The target is very short patch repair endonuclease.

Target sequence: MKDGKRSMIMSKIRSSNTSPEIRMRRALWAIGLRYRLQYGREKIDIAFPGKKLAVFIDGCFWHSCPIHGHVPRSNIGYWKPKLEKNAERAAAKDARLRQEGWDVLHFWEHEVNSDAAGCALKVQAILSNPKKAGRS

Starting nanobody, numbered sequentially along the chain: EVQLVESGGGVVQPGGSLRLSCAASGFTSSDSNMYWYRQAAGIERELIATIAPFGVKYYVDSVKGRFTISRDNSENTMYLQMNSLRAEDTGLYYCARYTFGDYGREYWGQGTLVTVSS

Predicted complex (target, then binder):
């Protein structure tokens, strides 16, 4: 069942050279989810305001993805401060959204590029059951 | 294997203090955002404090000035110092870890109970 649903979703987003953001948006649209883009003060990549779900697609380099987040040792002095500043901004944004009652969901670019359908199904599952353990 | 273990909860009078600990294993706590949440009866689990890489800290307004989050990297342990405790601080306190970009993988402790009563 999941493989057949995933295959149907992927057939609708077959464009080559499409950015991870576009792949994700098409996958979400294909399963009937409707969203806002670059939403609010926090510029949420993909938002579902009625359910308070914020979805971000994280660049592999800037968020130190284990697979793609490598820097050459010779350039570490240049990149380390920039990566630290980016991590600070990301942590602050996440904390502000969670403080306002949002659920916050992050996907790597590479996860979306390789399995946009799976990412969209994860979003659907969260929207269908938005309450975590201990939430009313 | 990733584990988070809270300790330090107990019964305390209003105005009193407690220090909670969250011992982490299976990862280096300084490399991730770590969080304190609390849950009182009949209320949603609420985020109260965050400590992020590079020592960045955030608090919700209801605990600012009373609670202090900190981390001891040599012991892989996060702390929450709670001062000037109030009855509304009663609840189950959890530490949590999320990973950016890894489907928001979540790790939670079992919780430690804090009761503030006269």
């Amino acid at each position: 069942m999941k493989d057949g649903k995933r295959s149907m979703i992927m057939s609708k987003i077959r464009s080559s050279n499409t950015s991870p953001e576009i792949r994700m948006r098409r996958a979400l649209w294909a399963i009937g989810l409707r969203y806002r883009l670059q939403y609010g003060r926090e510029k949420i990549d993909i938002a579902f305001p009625g359910k308070k779900l914020a979805v971000f697609i994280d660049g592999c380099f800037w968020h130190s993805c284990p697979i793609h987040g490598h820097v050459p040792r010779s350039n570490i002095g240049y990149w380390k401060p920039k990566l630290e500043k980016n991590a600070e901004r990301a942590a602050a944004k996440d904390a502000r959204l969670r403080q306002e009652g949002w659920d916050v969901l992050h996907f790597w670019e590479h996860e979306v590029n390789s399995d946009a359908a799976g990412c969209a199904l994860k979003v659907q599952a969260i929207l269908s059951n938005p309450k975590k353990a201990g939430r009313s | 294997e990733v584990q988070l273990v809270e300790s330090g909860g107990g019964v305390v009078q209003p105005g009193g203090s407690l220090r909670l600990s969250c011992a982490a294993s299976g990862f280096t706590s300084s490399d991730s955002n770590m969080y304190w949440y609390r849950q009182a009866a009949g209320i949603e689990r609420e985020l109260i404090a965050t400590i992020a890489p590079f020592g960045v800290k955030y608090y919700v307004d209801s605990v600012k000035g009373r609670f202090t989050i900190s981390r001891d990297n040599s012991e892989n342990t996060m702390y929450l110092q709670m001062n000037s405790l109030r009855a509304e601080d009663t609840g189950l306190y959890y530490c949590a870890r999320y990973t950016f970009g890894d489907y928001g993988r979540e790790y939670w402790g079992q919780g430690t109970l804090v009761t503030v009563s006269s």

All structures and binding effects described here are computed predictions, and none has been measured in a lab.

The first trial is Tyr58Arg + Gly101Ala, which is predicted to hinder binding relative to the starting design. Tyr58, in the binder's CDR2 loop, lies against Ala92 and Ala95 on a target helix, while Gly101 in CDR3 grazes the target's Trp108 and Glu111. The variant cannot be placed reliably on the target. Charged arginine may suit that alanine patch less well than a flat ring does. Neither edit is kept.

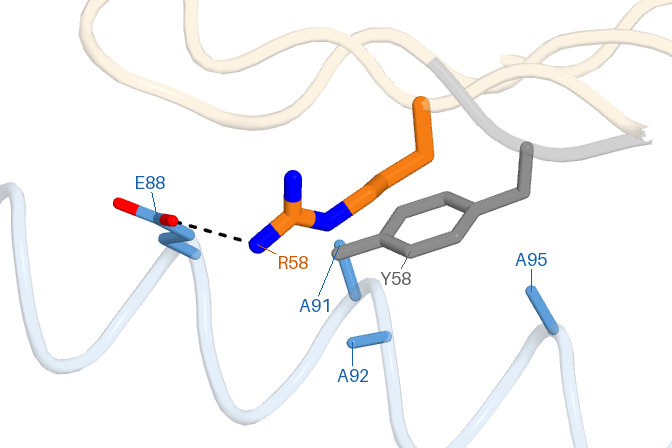
Tyr58Arg, with the old side chain in gray, the new one in orange, and target residues Glu88, Ala91, Ala92 and Ala95 in blue. Only one of the repeated predictions is pictured each time, with dashes for its possible hydrogen bonds; the discussion ignores those that don't recur across predictions.

With Asn33Tyr + Asp102Ile included, the binder is expected to outbind the starting design by a wide margin. In CDR1, Asn33 only brushed the target's Ala91, whereas tyrosine rests on Ala91 and Asp94. In CDR3, Asp102 hardly reached the target's Glu111. Isoleucine nestles against target residues Phe107, Glu111, Gly118 and Cys119, and its backbone hydrogen-bonds to Glu111 and Lys122.

The binder also shifts, and its Tyr98 leaves the target's Arg98 to hydrogen-bond with the backbone of Val104 and His106. Better packing and less repulsion from Glu111 are both plausible causes. Both edits go forward as the best design so far.

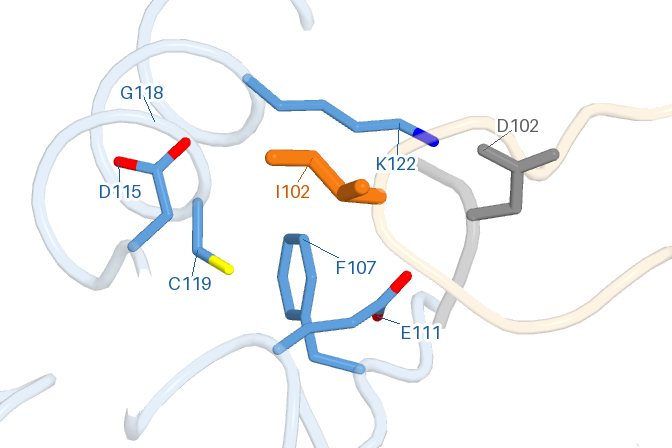
Asp102Ile near target Phe107, Glu111, Cys119 and Lys122, with the old binder overlaid on the new pose.

In silico, Tyr58Lys + Gly101Asp should lower affinity sharply. In the best design so far, the binder's Gly101 makes a backbone-to-backbone hydrogen bond with His106 on a target strand, and also bonds to the target's Lys122. Such a close approach probably leaves little room for a side chain, and the binder loses its Tyr58 ring too. No dependable pose emerges, and the pair is dropped.

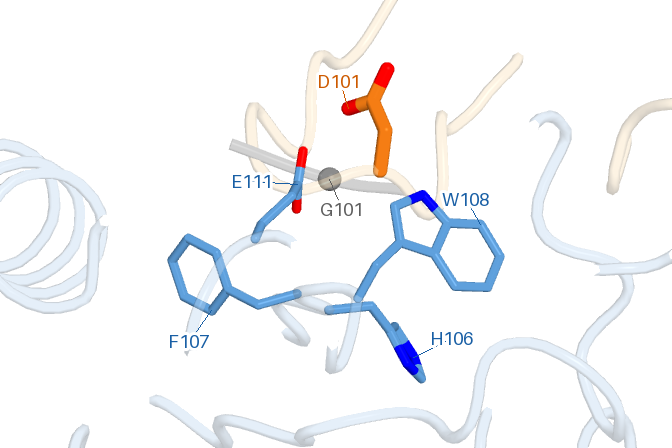
Gly101Asp overlaid on the earlier pose, beside target His106, Phe107, Trp108 and Glu111.

Phe54Lys + Tyr103Met, compared with the best design so far, produces much looser predicted binding. The binder's Phe54 covered Leu83, Glu84 and Ala87 on a target helix, while its Tyr103 only skimmed the target. That makes the lost phenyl ring the likelier cause, though the variant's placement is too uncertain to check. Both edits are left behind.

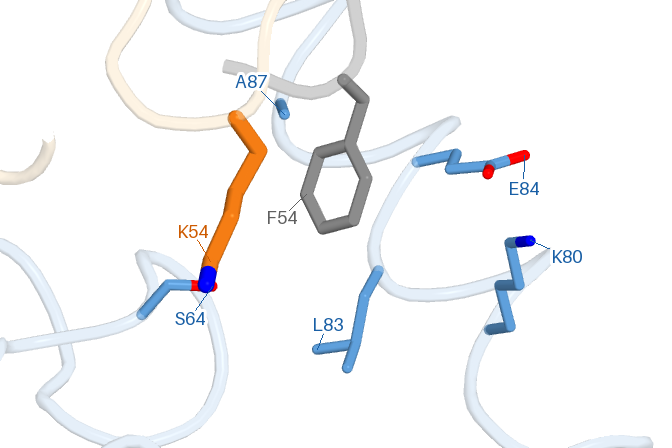
Phe54Lys beside target Lys80, Leu83, Glu84 and Ala87.

The Tyr35Asn + Glu106Gln variant's computed affinity sinks far below that of the best design so far. The binder's Tyr35 hydrogen-bonded to the target's Asp94 and leaned on Arg98, which also formed a salt bridge with the binder's Glu106. Asparagine is probably too short to stand in, and glutamine lacks the charge. The variant has no trustworthy pose and is set aside.

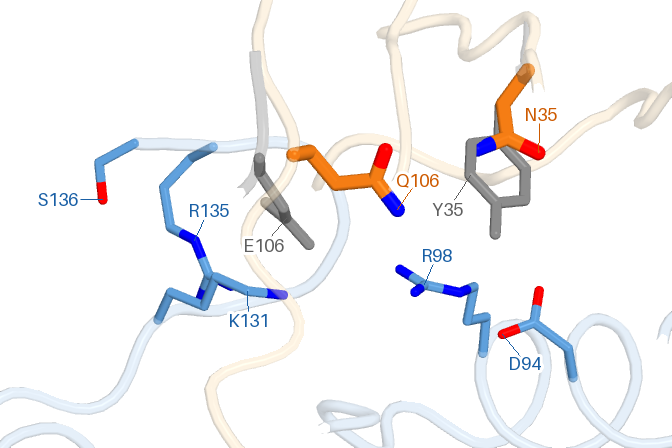
Tyr35Asn + Glu106Gln overlaid on the earlier pose, with target residues including Asp94 and Arg98.

For this binder, Tyr33Arg + Gly101Ala is predicted to hinder binding severely. It removes the ring lying on the target's Ala91 and Asp94 and adds a methyl group where the binder's backbone meets the target's His106. Either could explain why the complex cannot be modelled with confidence. Neither is kept.

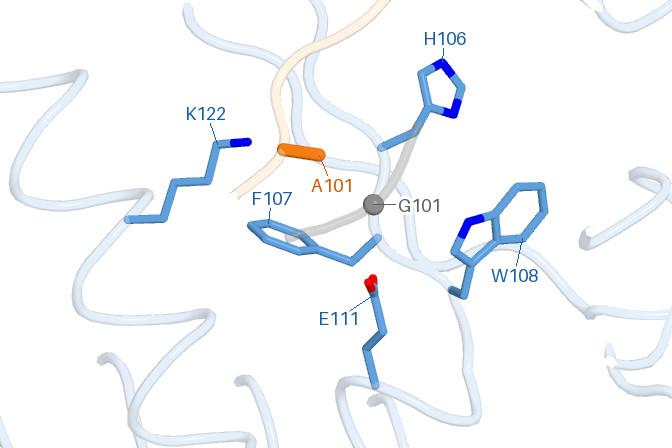
Gly101Ala overlaid on the earlier pose, near target His106, Phe107 and Lys122.

With Gly101Tyr + Glu106Ser included, the binder is expected to fall far short of the best design so far. A bulky ring likely crowds the backbone pairing with the target's His106, and serine cannot replace the salt bridge to the target's Arg98. There is no firm pose to confirm either idea, and the pair is discarded.

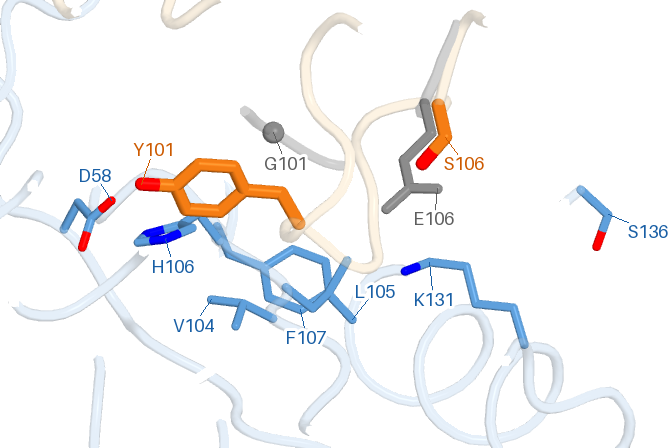
Gly101Tyr + Glu106Ser overlaid on the earlier pose, with target residues including Val104, Leu105, His106 and Phe107.

In silico, Tyr98Phe + Gly101Ala should lower affinity greatly. Both changes look conservative, but phenylalanine lacks the hydroxyl that Tyr98 offers to the target's backbone at Val104 and His106, and alanine may disturb the binder's bond to the same strand. The binding position becomes uncertain, suggesting that this region is sensitive to very small changes. The edits are dropped.

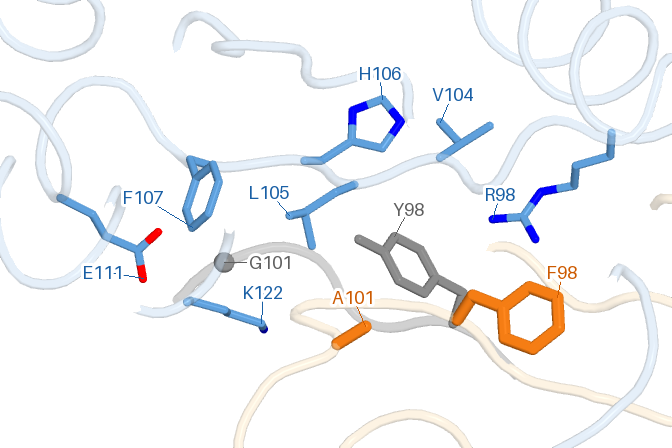
Tyr98Phe + Gly101Ala overlaid on the earlier pose, along target Val104, Leu105, His106 and Phe107.

Val56Phe + Gly101Leu produces much looser modelled binding than the best design so far and is not kept. The binder's Val56 sat against the target's Ala87 and Glu88, where phenylalanine might be too large. However, every variant replacing Gly101 has lacked a reliable pose, as this one does, so leucine alone could be responsible.

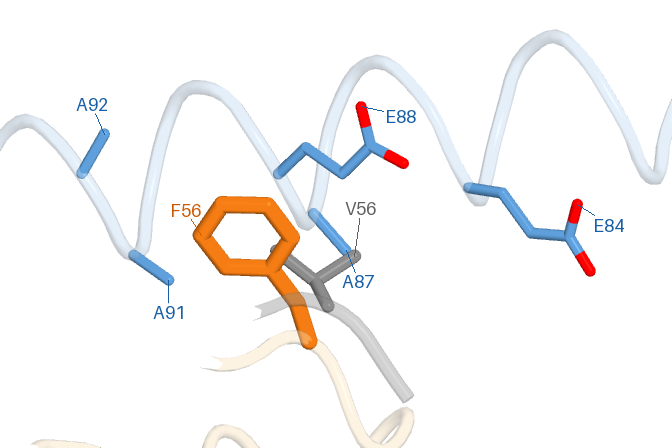
Val56Phe facing target Glu84, Ala87, Glu88 and Ala91.

The Phe100Thr + Ile102Asp variant's predicted affinity falls far below that of the best design so far. At binder position 100, threonine keeps contact with the target's His106 and Trp108 and trades Asp58 for Phe107. Aspartate at 102 loses isoleucine's packing and backbone hydrogen bonds, perhaps because the target's Glu111 repels it. The binder's Tyr103 picks up contacts, including a hydrogen bond to the target's Asp115, but its Tyr33 and Tyr35 lose packing on the helix. Neither edit goes forward.

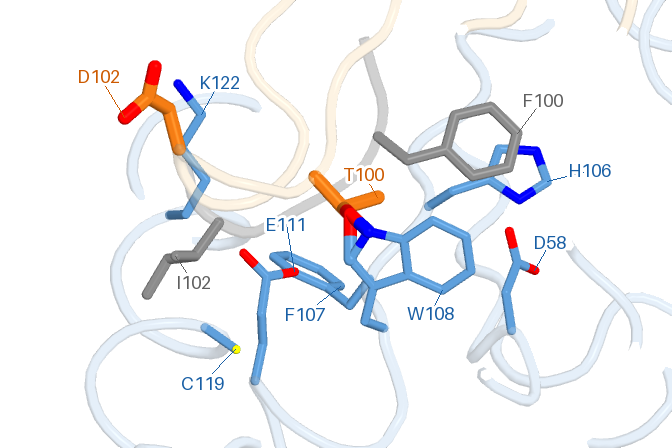
Phe100Thr + Ile102Asp among target Asp58, His106, Phe107, Trp108 and Glu111.

For this binder, Gly55Asp is predicted to help binding. Neither residue at this CDR2 position touches the target consistently. Elsewhere, the binder's Phe54 loses contact with the target's Ala87, and its Tyr98 loses the bond to the target's Val104, so the contacts do not explain the gain. The edit becomes part of the best design so far.

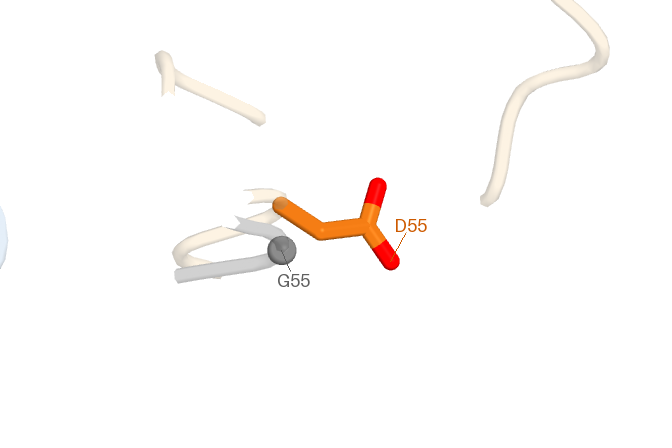
Gly55Asp, with no target residue near enough to be drawn.

With Tyr98Leu + Phe100Leu included, the binder is expected to underperform the best design so far. Leu100 still meets the target's His106 and Trp108, though no longer Asp58. Leu98 makes only glancing contacts and gives up the hydrogen bond to the backbone of the target's His106, which looks like the more costly loss. Both aromatic residues stay.

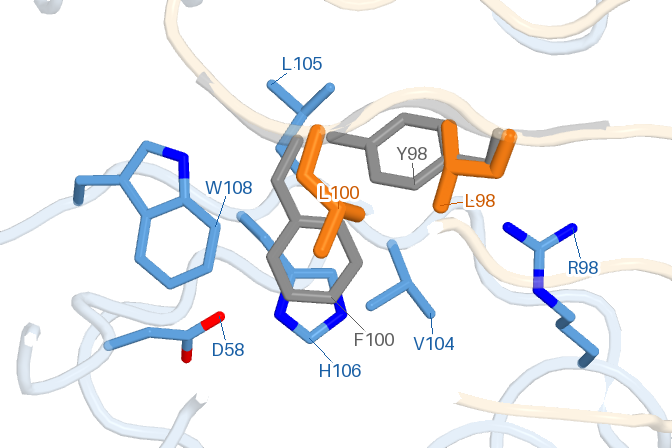
Tyr98Leu + Phe100Leu beside target Asp58, Arg98, Val104, His106 and Trp108.

In silico, Pro53Phe + Ile102Gln should raise affinity for the target. Pro53 in CDR2 scarcely met the target's Ala87, while phenylalanine reaches a patch made of the target's His63, Ser64 and Trp108. Gln102 preserves isoleucine's backbone bonds and most of its packing, and adds a hydrogen bond to the target's Asp115. The binder's Asp31 also settles against the target's Pro66.

A neutral amide plausibly suits the acidic surroundings of position 102, and the new ring covers more surface, but their contributions cannot be separated. Both are carried forward.

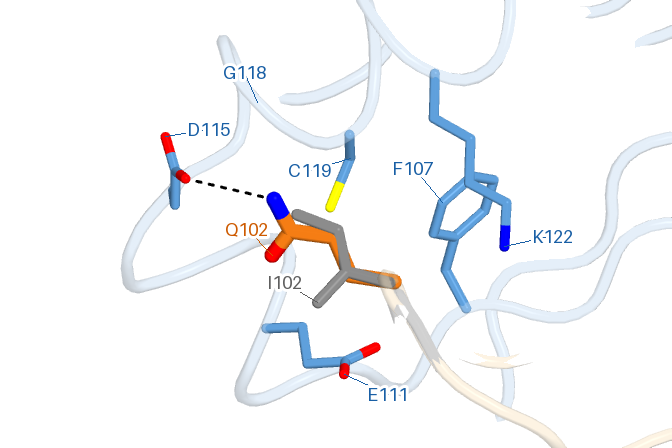
Ile102Gln among target Phe107, Glu111, Asp115, Cys119 and Lys122.

Tyr33Asp + Tyr98Ser, compared with the best design so far, produces far looser predicted binding. Asp33 makes no lasting contact and may be repelled by the target's Asp94. Ser98 merely grazes the target's Arg98, where tyrosine lay along Leu105 and His106 and bonded to the backbone. The binder shifts, its Gln102 loses the backbone bond to the target's Glu111, and the pair is rejected.

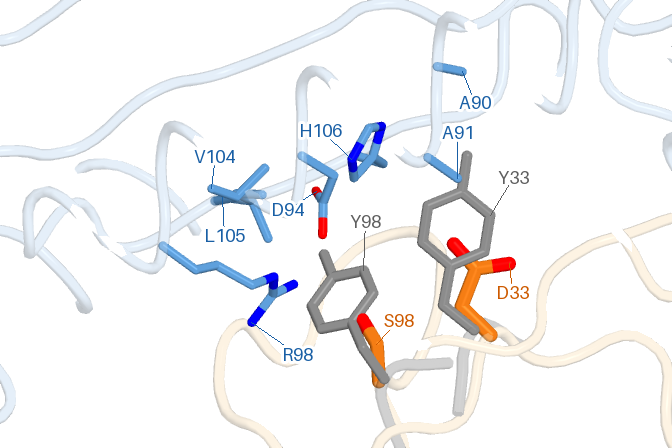
Tyr33Asp + Tyr98Ser near target Ala91, Asp94, Arg98, Leu105 and His106.

The Ser30Leu + Phe100Leu variant's computed affinity stays about level with the best design so far. Binder position 30 goes from a faint contact with the target's Ser64 to no stable one. Leu100 touches the same target residues as phenylalanine did: Asp58, His106 and Trp108. This suggests that leucine is adequate here and that Tyr98Leu drove the earlier loss. With no clear gain, the edits are not adopted.

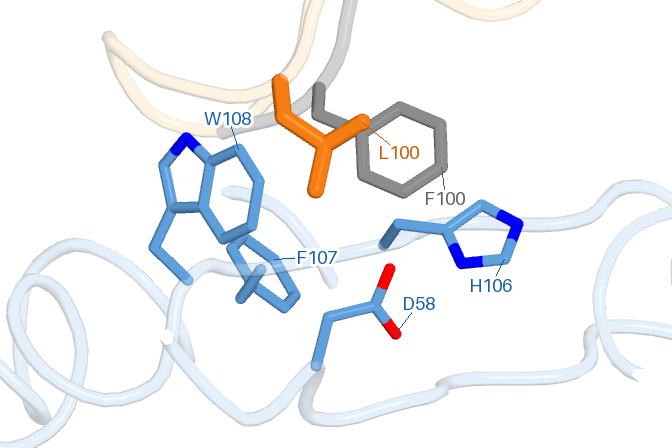
Phe100Leu beside target Asp58, His106, Phe107 and Trp108.

For this binder, Asp31Ile + Phe54Trp is predicted to be roughly binding-neutral. Ile31 keeps the target's Pro66 and adds Trp108, while Trp54 keeps the target's Leu83 and Glu84 and adds Lys80. A larger ring seems to fit, but touching more residues need not improve a design. The best design so far is unchanged.

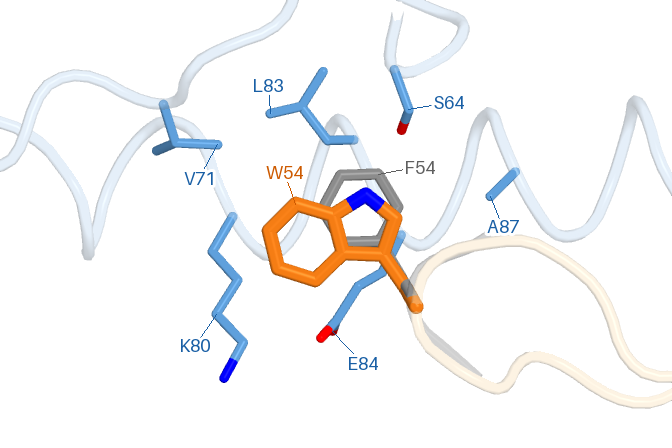
Phe54Trp near target Lys80, Leu83, Glu84 and Ala87.

With Phe54Ser + Gln102Trp included, the binder is expected to trail the best design so far by a long way. Serine is probably too small to cover the target's Leu83 and Glu84, and tryptophan may not fit where glutamine sat among the target's Phe107, Glu111 and Cys119. The variant finds no convincing pose and is dropped.

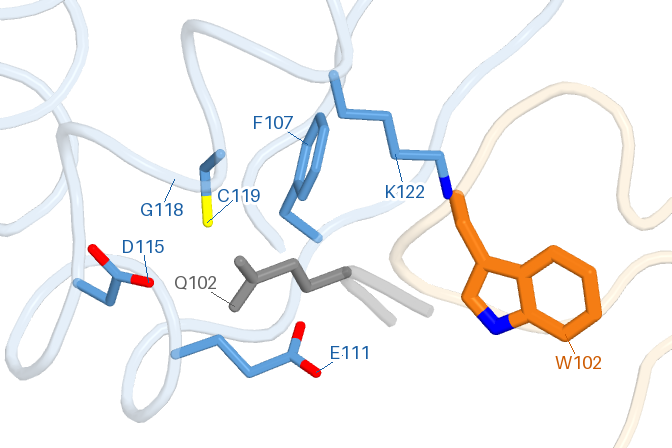
Gln102Trp overlaid on the earlier pose, among target Phe107, Glu111, Asp115 and Cys119.

The best design overall carries Asn33Tyr + Pro53Phe + Gly55Asp + Asp102Gln relative to the start. It has a confidently modelled interface and is predicted to bind far better than the starting nanobody.

Final sequence: EVQLVESGGGVVQPGGSLRLSCAASGFTSSDSYMYWYRQAAGIERELIATIAFFDVKYYVDSVKGRFTISRDNSENTMYLQMNSLRAEDTGLYYCARYTFGQYGREYWGQGTLVTVSS

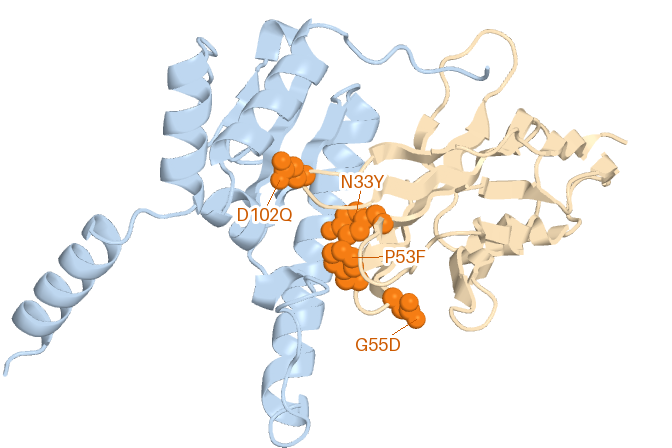
The final complex, with the target in pale blue, the binder in pale orange, and side chains that differ from the start as orange spheres.

The predictions favor a binder whose CDR3 lies tightly along the target strand around His106. On the binder, that means glycine at 101 for backbone pairing, tyrosine at 98 for packing and hydrogen bonding, and a hydrophobic residue such as phenylalanine or leucine at 100. Position 102 does best with an uncharged, medium-sized side chain, either isoleucine or glutamine, the latter also bonding to the target's Asp115.

Against the target's helices, they favor binder tyrosines at 33, 35 and 58, phenylalanine at 53, and phenylalanine or tryptophan at 54, with Val56 retained and Glu106 paired with the target's Arg98. Aspartate at binder position 55 is favored too, for no visible structural reason.

They disfavor any replacement of the binder's Gly101, aspartate or tryptophan at 102, loss of Tyr98, and small or charged residues in place of the rings at 33, 35, 54 and 58. Only Gly55Asp was tried alone, so the other preferences are inferred from paired edits.